# Shaping an antibody Fv against glutaredoxin

The starting design, an antibody Fv, sits against a helical stretch of glutaredoxin from a Deltaproteobacteria bacterium and reaches onto the neighbouring strands and loop.

Target: MARVTMYTTTVCPFCMQAKRLLRERGISYEEINVETDASLRDEMISRAAGRRTVPQIFIDDAHVGGYVELRALADRGGLAHLP

Starting design: VH: EVQLVQSGAEVKKPGASVKVSCKASGYTSTSKLTYWVRQAPGQGLEWIGEIIPSEGYTNFNEKFKSRATLTVDTSTSTAYLELSSLRSEDTAVYYCARNSFFQYWGQGTLVTVSS VL: DIQMTQSPSSLSASVGDRVTITCKASQNILNYLAWFQQKPGKAPKGLIYSASSLHSGVPSRFSGSGSGTDFTLTISSLQPEDFATYYCQQFLRLPLTFGQGTKVEIK

Folding the sequences together gives this model.
């Protein structure tokens, strides 16, 4: 069961980098594409405290941010325990 | 054991810039991330930002984003913080830290901004 | 930004006392919390990472617990070298933020 949730759009370079970062570490994630679904986009914005950009990344219910924030968390060793 | 040695104390006038260095020595850790934190006299700790040198990515506390520059010279294992447009409230001890979870800290650099 | 609130702001204790310091996050940070010790005129020193994991070389009298929003640092039997200011810090989300500190003083 994935602990990581990522909101994305179909053509999104930072989303691709975030997915690659997680895959390289063997970390499972759930992807929620918001490109054509206004209710999913509203869900993302609400959970991300008003941020409208993709990706938006969560571990369980905790908001990490976008790709650069995820990369920084990884470099701090903060992803080592995730399945 | 990693040692982080910072440059010496600086006295600056308002409007000037300061560049603090942080040199790593010791074992050849592959840690890529350097954090910068400051502490004003009698105050707590405040995160300034961080740099991931292999990628060139930086993250800043928004408070400093317009005035701070972080760089790394990988050939000398030295990180730098440059803070411009200094004000008296920038008077603080500036620390660098490296590795996961802020394990290794420099000794601090006092920057005094006075007219 | 995630606010980190420590309590108490200061305390007086005797050698041998059990000391408990709490830290509360304004939102869920899971276990992405660190504890630091700082003595006057010195750089902070890492004690605990990931809420409960001791850094190498840290005495076993130090322990951390909690997850989510409520965290505790405990010193089971206070020693003379433990009189210092202690900070919690979250490292889940940028900007990284510290608690205001807890000064532990000799009674």
């Amino acid at each position: 069961m994935a602990r990581v949730t990522m909101y994305t759009t179909t053509v999104c370079p930072f989303c691709m980098q975030a997915k690659r970062l997680l895959r390289e570490r063997g970390i499972s994630y759930e992807e929620i594409n918001v490109e054509t679904d206004a209710s999913l986009r509203d869900e993302m914005i609400s959970r991300a405290a008003g941020r409208r950009t993709v990706p938006q990344i969560f571990i369980d219910d905790a908001h990490v941010g976008g790709y650069v924030e995820l990369r920084a968390l990884a470099d701090r060793g903060g992803l080592a325990h995730l399945p | 054991e990693v040692q982080l040695v910072q440059s010496g104390a600086e006295v600056k006038k308002p409007g000037a810039s300061v560049k603090v260095s942080c040199k790593a020595s010791g074992y050849t850790s592959t840690s890529k991330l350097t954090y910068w934190v400051r502490q004003a006299p009698g105050q707590g700790l405040e995160w300034i930002g961080e740099i991931i040198p292999s990628e060139g990515y930086t993250n800043f506390n928004e408070k400093f984003k317009s005035r701070a520059t972080l760089t790394v010279d990988t050939s000398t294992s030295t990180a730098y913080l440059e803070l411009s447009s200094l004000r008296s409230e920038d008077t603080a001890v500036y620390y660098c830290a490296r590795n996961s979870f802020f394990q290794y800290w420099g000794q601090g650099t006092l920057v005094t901004v006075s007219s | 930004d995630i606010q980190m609130t420590q309590s108490p702001s200061s305390l007086s204790a005797s050698v041998g006392d059990r000391v408990t310091i709490t830290c509360k996050a304004s939102q869920n940070i899971l276990n992405y919390l660190a504890w630091f010790q700082q003595k006057p005129g010195k750089a902070p020193k890492g004690l605990i990472y990931s809420a409960s994991s001791l850094h190498s070389g840290v005495p076993s009298r130090f322990s951390g617990s909690g997850s989510g929003t409520d965290f505790t640092l405990t010193i089971s039997s206070l020693q003379p070298e433990d009189f210092a200011t202690y900070y919690c810090q979250q490292f889940l989300r940028l900007p990284l933020t510290f608690g205001q500190g807890t000064k532990v003083e000799i009674k």

Numbering is sequential along each chain. Binder residues are marked VH or VL, and unmarked residues are the target's. VH Glu50 and VH Glu55 form salt bridges with Arg76 and Arg71, while VL Leu30 and VL Tyr32 lie against Ile59. All structures and outcomes here are computed, with no affinity measured. Each variant is built on the baseline, the best design so far.

## Around the helix and its end

VH Tyr57 rests on Tyr67, VL Leu92 grazes the target, and VL Leu96 contacts Arg76. Is VH Y57R with VL L92S/L96I positive, negative or null for predicted affinity?

Strongly negative. No reliable pose emerges, so contacts cannot explain it, though a new arginine near Arg71 could be repelled.

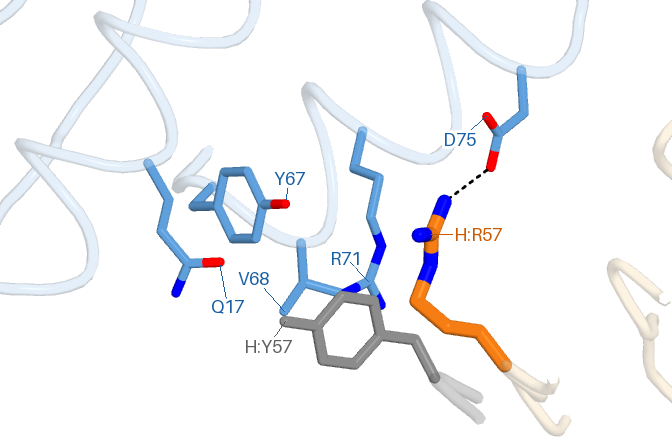
VH Y57R near Tyr67, Val68 and Arg71, with the old side chain gray, the new one orange and target residues blue. Only one of the repeated predictions is pictured each time, with dashes for its possible hydrogen bonds; some don't hold up in repeat predictions, and the text doesn't count them.

VH Ser100 brushes Asp75, Arg76 and Gly77, while VH Ser31 and VL Ser53 make no steady contact. Is VH S31D/S100K with VL S53N better, worse or a tie?

Better, by prediction, and it becomes the baseline. VH Lys100 lies against Arg76 and Gly77, and VH Leu33 also reaches Arg76. The other two positions still lack steady contacts, so lysine's longer reach may be what helps.

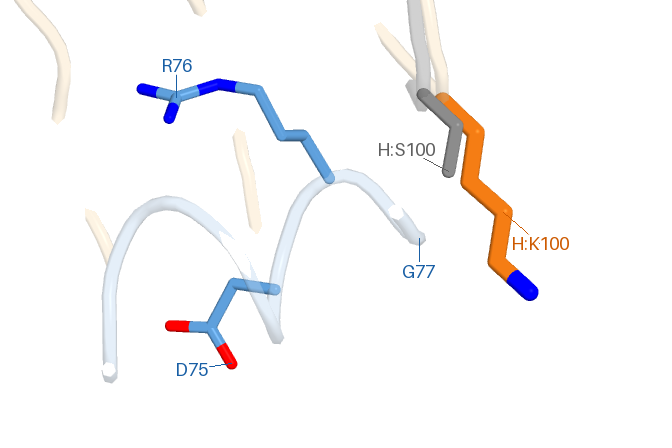
VH S100K beside Asp75, Arg76 and Gly77.

## The hydrophobic patch and the helix face

VH Asn99 has no steady partner, and VL Leu30 touches Ile59 and Ala62. VL Tyr32 contacts Ile59, Leu73 and His81 and hydrogen-bonds to the Gly78 backbone. After VH N99E with VL L30I/Y32F, does the binder attach better?

Yes, it is predicted to, and all three are carried forward. VL Ile30 keeps Ile59, and VL Phe32 nestles among Ile59, Leu73 and Leu82, a greasy patch that plausibly prefers a ring without a hydroxyl. VH Glu99 makes no steady contact. The pose shifts, and the backbones of VH Asp31 and VH Leu33 gain hydrogen bonds to Arg71 and Asp75.

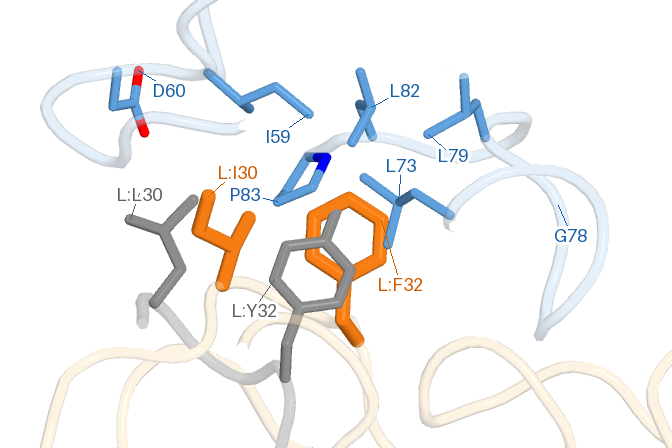
VL L30I/Y32F near Ile59, Leu73 and Leu82.

VH Glu55 engages Tyr67 and Arg71, VH Phe101 covers Arg76 and Gly77, and VL Phe32 occupies the patch. How would VH E55D/F101I with VL F32Y fare?

Likely worse than the baseline. VH Asp55 keeps the salt bridge but loses Tyr67, and VH Ile101 only skims Arg76. VL Tyr32 regains the Gly78 bond but leaves Ile59 and Leu82. Both backbone bonds to the helix vanish as the pose moves, so several losses may add up.

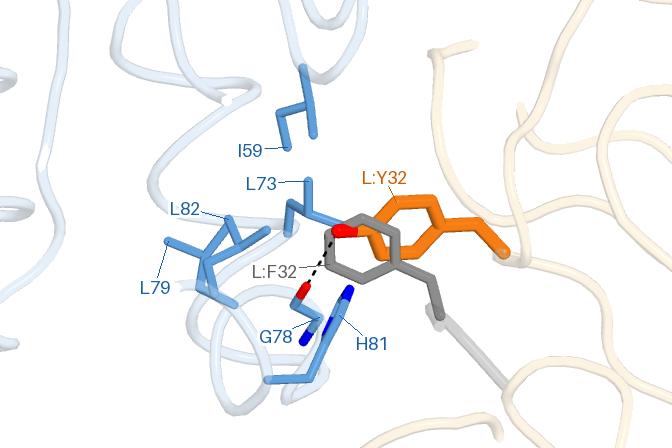
VL F32Y near Ile59, Gly78, His81 and Leu82.

VH Ile52 lies on Arg71 and Ala72, VL Asn53 now hydrogen-bonds to His81, and VL Leu96 meets Arg76. Does VH I52V with VL N53F/L96I bind more or less avidly?

Less avidly, in the model. VL Phe53 touches His81 without the bond, and VL Ile96 retains Arg76. VH Val52 merely grazes Asp75, perhaps too short to support the helix, and the shifted pose lacks both backbone bonds there.

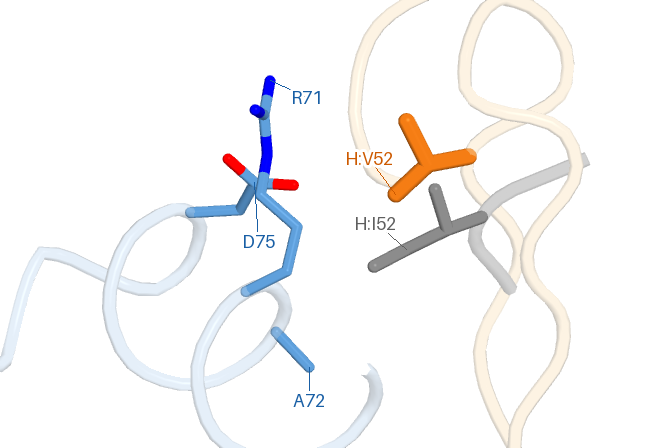
VH I52V beside Arg71, Ala72 and Asp75.

VH Glu50 pairs with Arg76, VH Tyr57 now covers Val68 and Ala72, and VL Phe32 sits in the patch. Is VH E50Y/Y57H with VL F32I affinity-enhancing, reducing or neutral?

Sharply reducing, as computed. In an altered pose, VH Tyr50 touches Ala72, VH His57 keeps only Val68, and VL Ile32 moves to Gly78 and His81. Giving up both the salt bridge and the hydrophobic patch probably explains much of the drop.

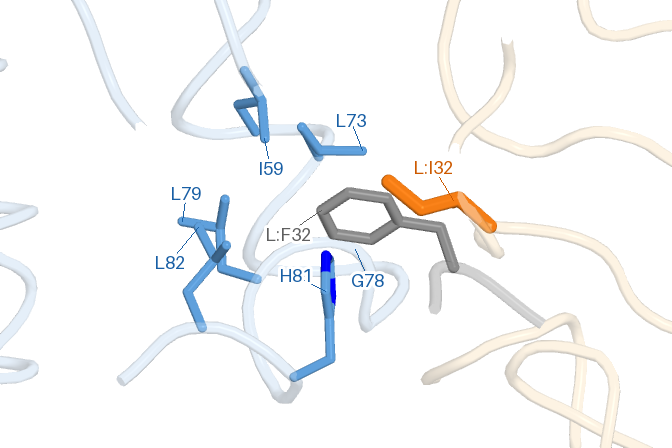
VL F32I near Ile59, Leu73, Gly78 and His81.

## Facing Arg71 and Arg76

VH Glu50 and VL Leu96 meet Arg76, and VH Ile52 meets Arg71 and Ala72. How does VH E50R/I52M with VL L96F rate for predicted affinity?

Very negative, with no trustworthy pose. Putting a positive charge where Arg76 had an acidic partner is a reasonable suspect, although the bulkier VL Phe96 could also crowd the site.

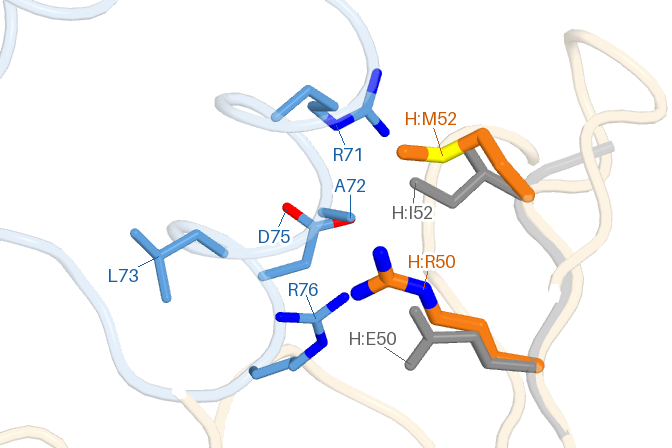
VH E50R/I52M, laid onto the baseline pose, near Arg71, Ala72 and Arg76.

VH Tyr57 contacts Val68 and Ala72, and VH Phe102 leans on Arg76. Would you tag VH Y57F/F102L better, worse or tied?

Worse, the prediction says. VH Phe57 moves to Tyr67, VH Leu102 has no steady contact, and both backbone bonds to the helix break in the shifted pose. An aromatic face may support arginine's flat end better than leucine can.

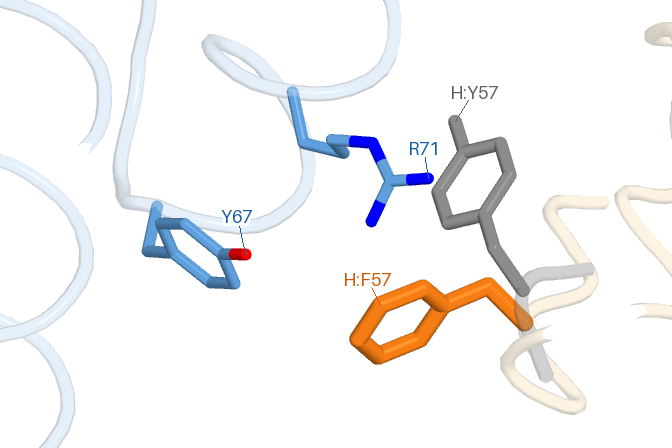
VH Y57F near Tyr67 and Arg71, with the old binder laid onto the new pose.

VH Leu33 holds Ala72 and Asp75, and VL Phe32 fills the patch. VL Phe91 covers Leu73, Arg76 and Gly77, with its backbone bonded to Arg76. Does attachment improve with VH L33T and VL F32Y/F91M?

No, it is expected to be far weaker. VH Thr33 scarcely reaches Asp75, VL Tyr32 again leaves Ile59 and Leu82, and VL Met91 keeps only the backbone bond. The pose moves and VH Glu50 loses its salt bridge, suggesting that the surrounding packing holds this pair together.

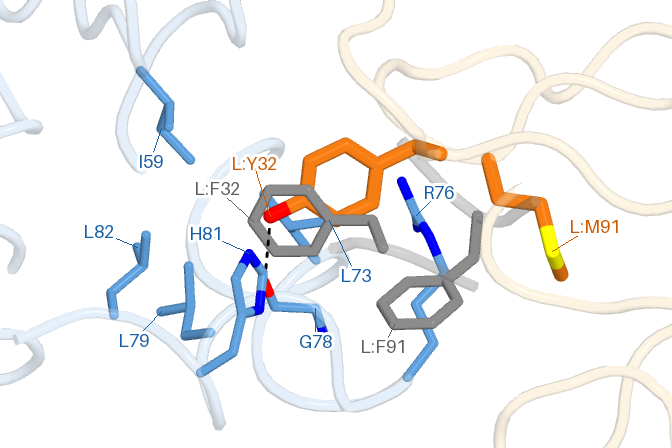
VL F32Y/F91M near Leu73, Arg76 and Gly78.

VH Ile52 rests against Arg71 and Ala72, while VL Arg93 skims Ala62 and His63. Were the binder to carry VH I52T with VL R93Y, how would it fare?

Likely far worse. VL Tyr93 remains marginal, but VH Thr52 switches to Asp75 and both backbone bonds to the helix disappear. This echoes the valine result and points to a need for isoleucine's hydrophobic bulk.

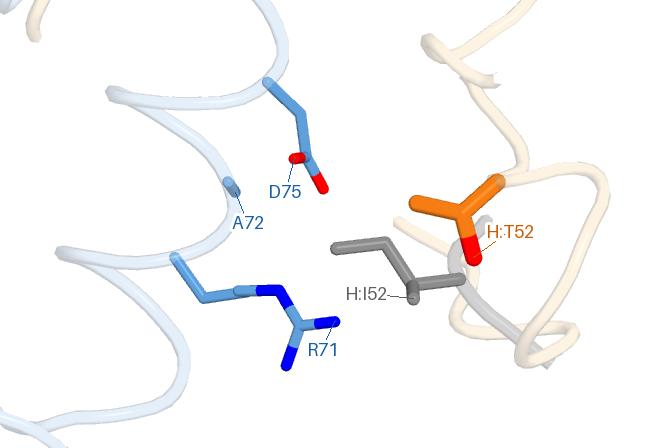
VH I52T beside Arg71, Ala72 and Asp75.

## Asp75 and the adjoining loop

VH Leu33 grips Ala72 and Asp75, framework residue VL Tyr49 brushes Gly77, and VL Leu96 touches Arg76. Is VH L33M with VL Y49V/L96A a more or less avid binder?

About equally avid, by prediction, so the baseline stays. VH Met33 preserves leucine's contacts and adds Arg76, VL Val49 meets Gly77, and VL Ala96 loses touch. Either gains offset losses or the VL Leu96 contact matters little.

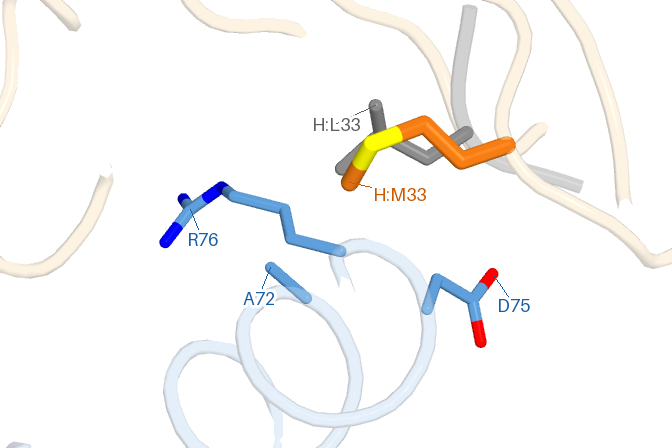
VH L33M beside Ala72, Asp75 and Arg76.

VH Asp31 bonds to Arg71 through its backbone, VH Glu55 engages Tyr67 and Arg71, and VH Phe101 covers Arg76 and Gly77. Does VH D31H/E55D/F101R enhance affinity, reduce it or leave it alone?

It reduces predicted affinity. VH His31 disengages, VH Asp55 loses Tyr67, and VH Arg101 trades packing for a backbone bond with Arg76. Adding positive character near two target arginines may also hurt.

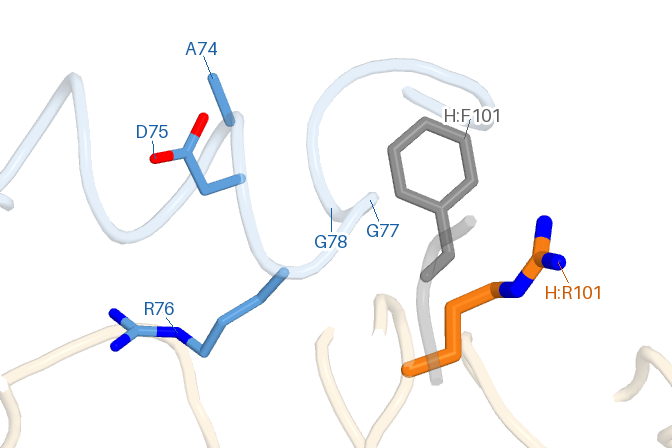
VH F101R near Asp75, Arg76 and Gly77.

VH Leu33 holds Ala72 and Asp75, VH Ser54 grazes Arg71, and VL Ser50 hydrogen-bonds to the Gly77 backbone. Is VH L33M/S54W with VL S50L positive, negative or null?

Strongly negative, most likely. The pose shifts, VH Met33 lacks the Asp75 bond, VH Trp54 finds no steady partner, and VL Leu50 moves to His81. Since methionine was tolerated earlier, the two enlargements of serine are the likelier causes.

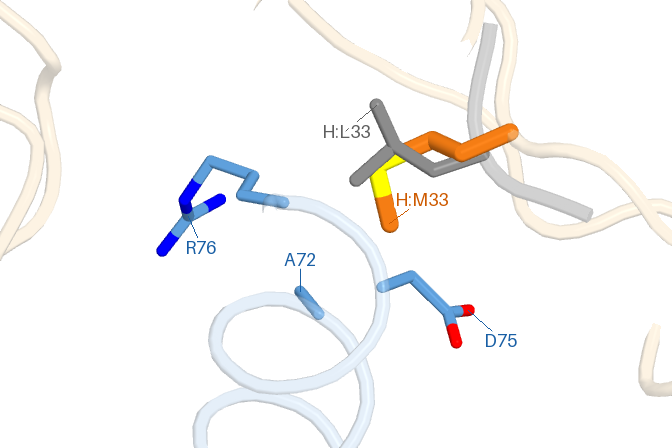
VH L33M near Ala72, Asp75 and Arg76.

VH Glu55 binds Tyr67 and Arg71, while VH Phe101 and VL Leu96 flank Arg76. Is VH E55D/F101S with VL L96P better, worse or level?

Much worse, as modelled. VH Asp55 keeps Arg71 but swaps Tyr67 for Val68, and VH Ser101 and VL Pro96 hardly reach the target. Arg76 probably loses too much cover, although substitutions at VH 55 and VH 101 always come together, so their effects cannot be separated.

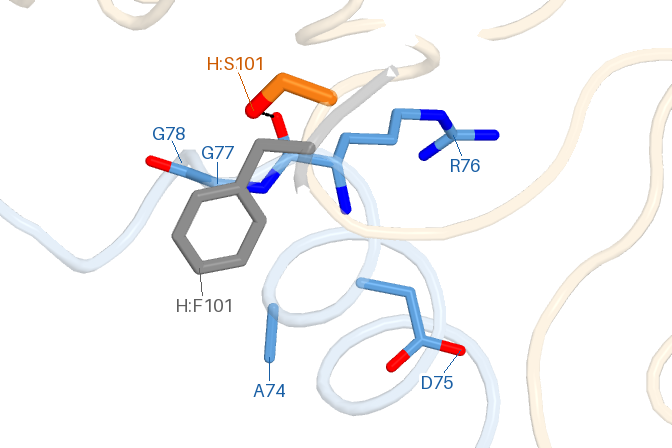
VH F101S near Asp75, Arg76 and Gly77.

VL Tyr49 lightly touches Gly77, and VL Leu94 lightly touches Arg76. Does the binder attach better after VL Y49Q/L94A?

Yes, according to the prediction, and both are kept. VL Gln49 hydrogen-bonds to the Arg76 backbone, VL Ala94 stays peripheral, and VH Lys32 gains a salt bridge with Asp75. These links apparently outweigh the loss of the bond from VL Ser50 to Gly77.

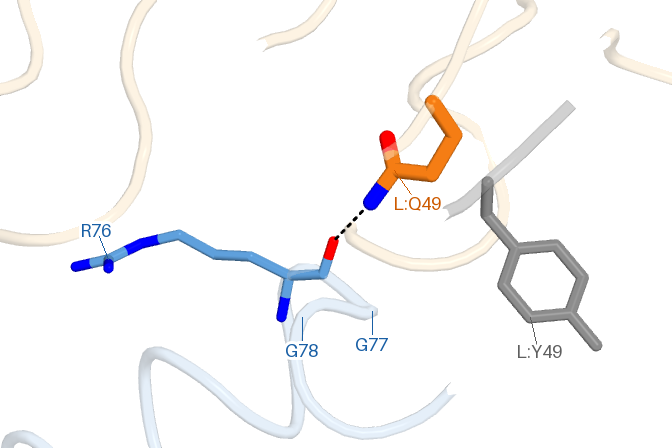
VL Y49Q beside Arg76, Gly77 and Gly78.

## What the target wants

The best design carries VH S31D/N99E/S100K and VL L30I/Y32F/Y49Q/S53N/L94A. It is predicted to bind far better than the start, with a confidently modelled interface.

Final design: VH: EVQLVQSGAEVKKPGASVKVSCKASGYTSTDKLTYWVRQAPGQGLEWIGEIIPSEGYTNFNEKFKSRATLTVDTSTSTAYLELSSLRSEDTAVYYCAREKFFQYWGQGTLVTVSS VL: DIQMTQSPSSLSASVGDRVTITCKASQNIINFLAWFQQKPGKAPKGLIQSASNLHSGVPSRFSGSGSGTDFTLTISSLQPEDFATYYCQQFLRAPLTFGQGTKVEIK

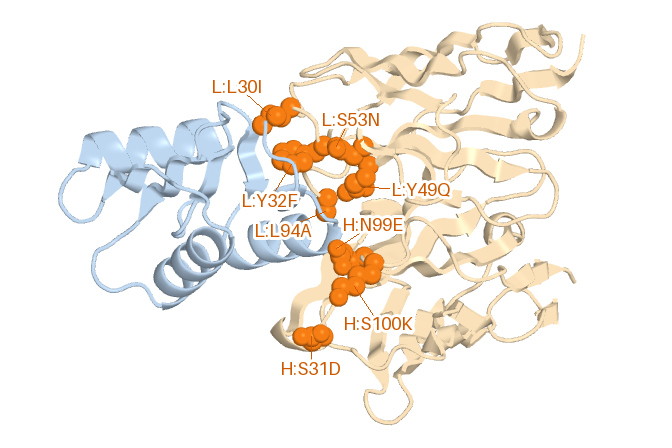
The final complex, with the target pale blue, the binder pale orange and side chains that differ from the start as orange spheres.

No substitution is tested alone, so each preference is an inference. The predictions favor surrounding Arg76 with an acid at VH 50, aromatic rings at VL 91 and VH 102, and glutamine at VL 49 to reach its backbone. They also favor keeping VH Phe101, although it is not among the final design's main contacts.

Along the helix, they favor VH Glu55 spanning Tyr67 and Arg71, and VH Ile52 and VH Tyr57 against Ala72. A long hydrophobic side chain suits VH 33, and the backbone bonds from VH 31 and VH 33 appear worth preserving. The patch formed by Ile59, Leu73 and Leu82 suits VL Phe32, with VL Ile30 alongside.

The predictions disfavor new arginines facing Arg71 or Arg76, smaller side chains at VH 52, and bulky replacements for both VH Ser54 and VL Ser50 together.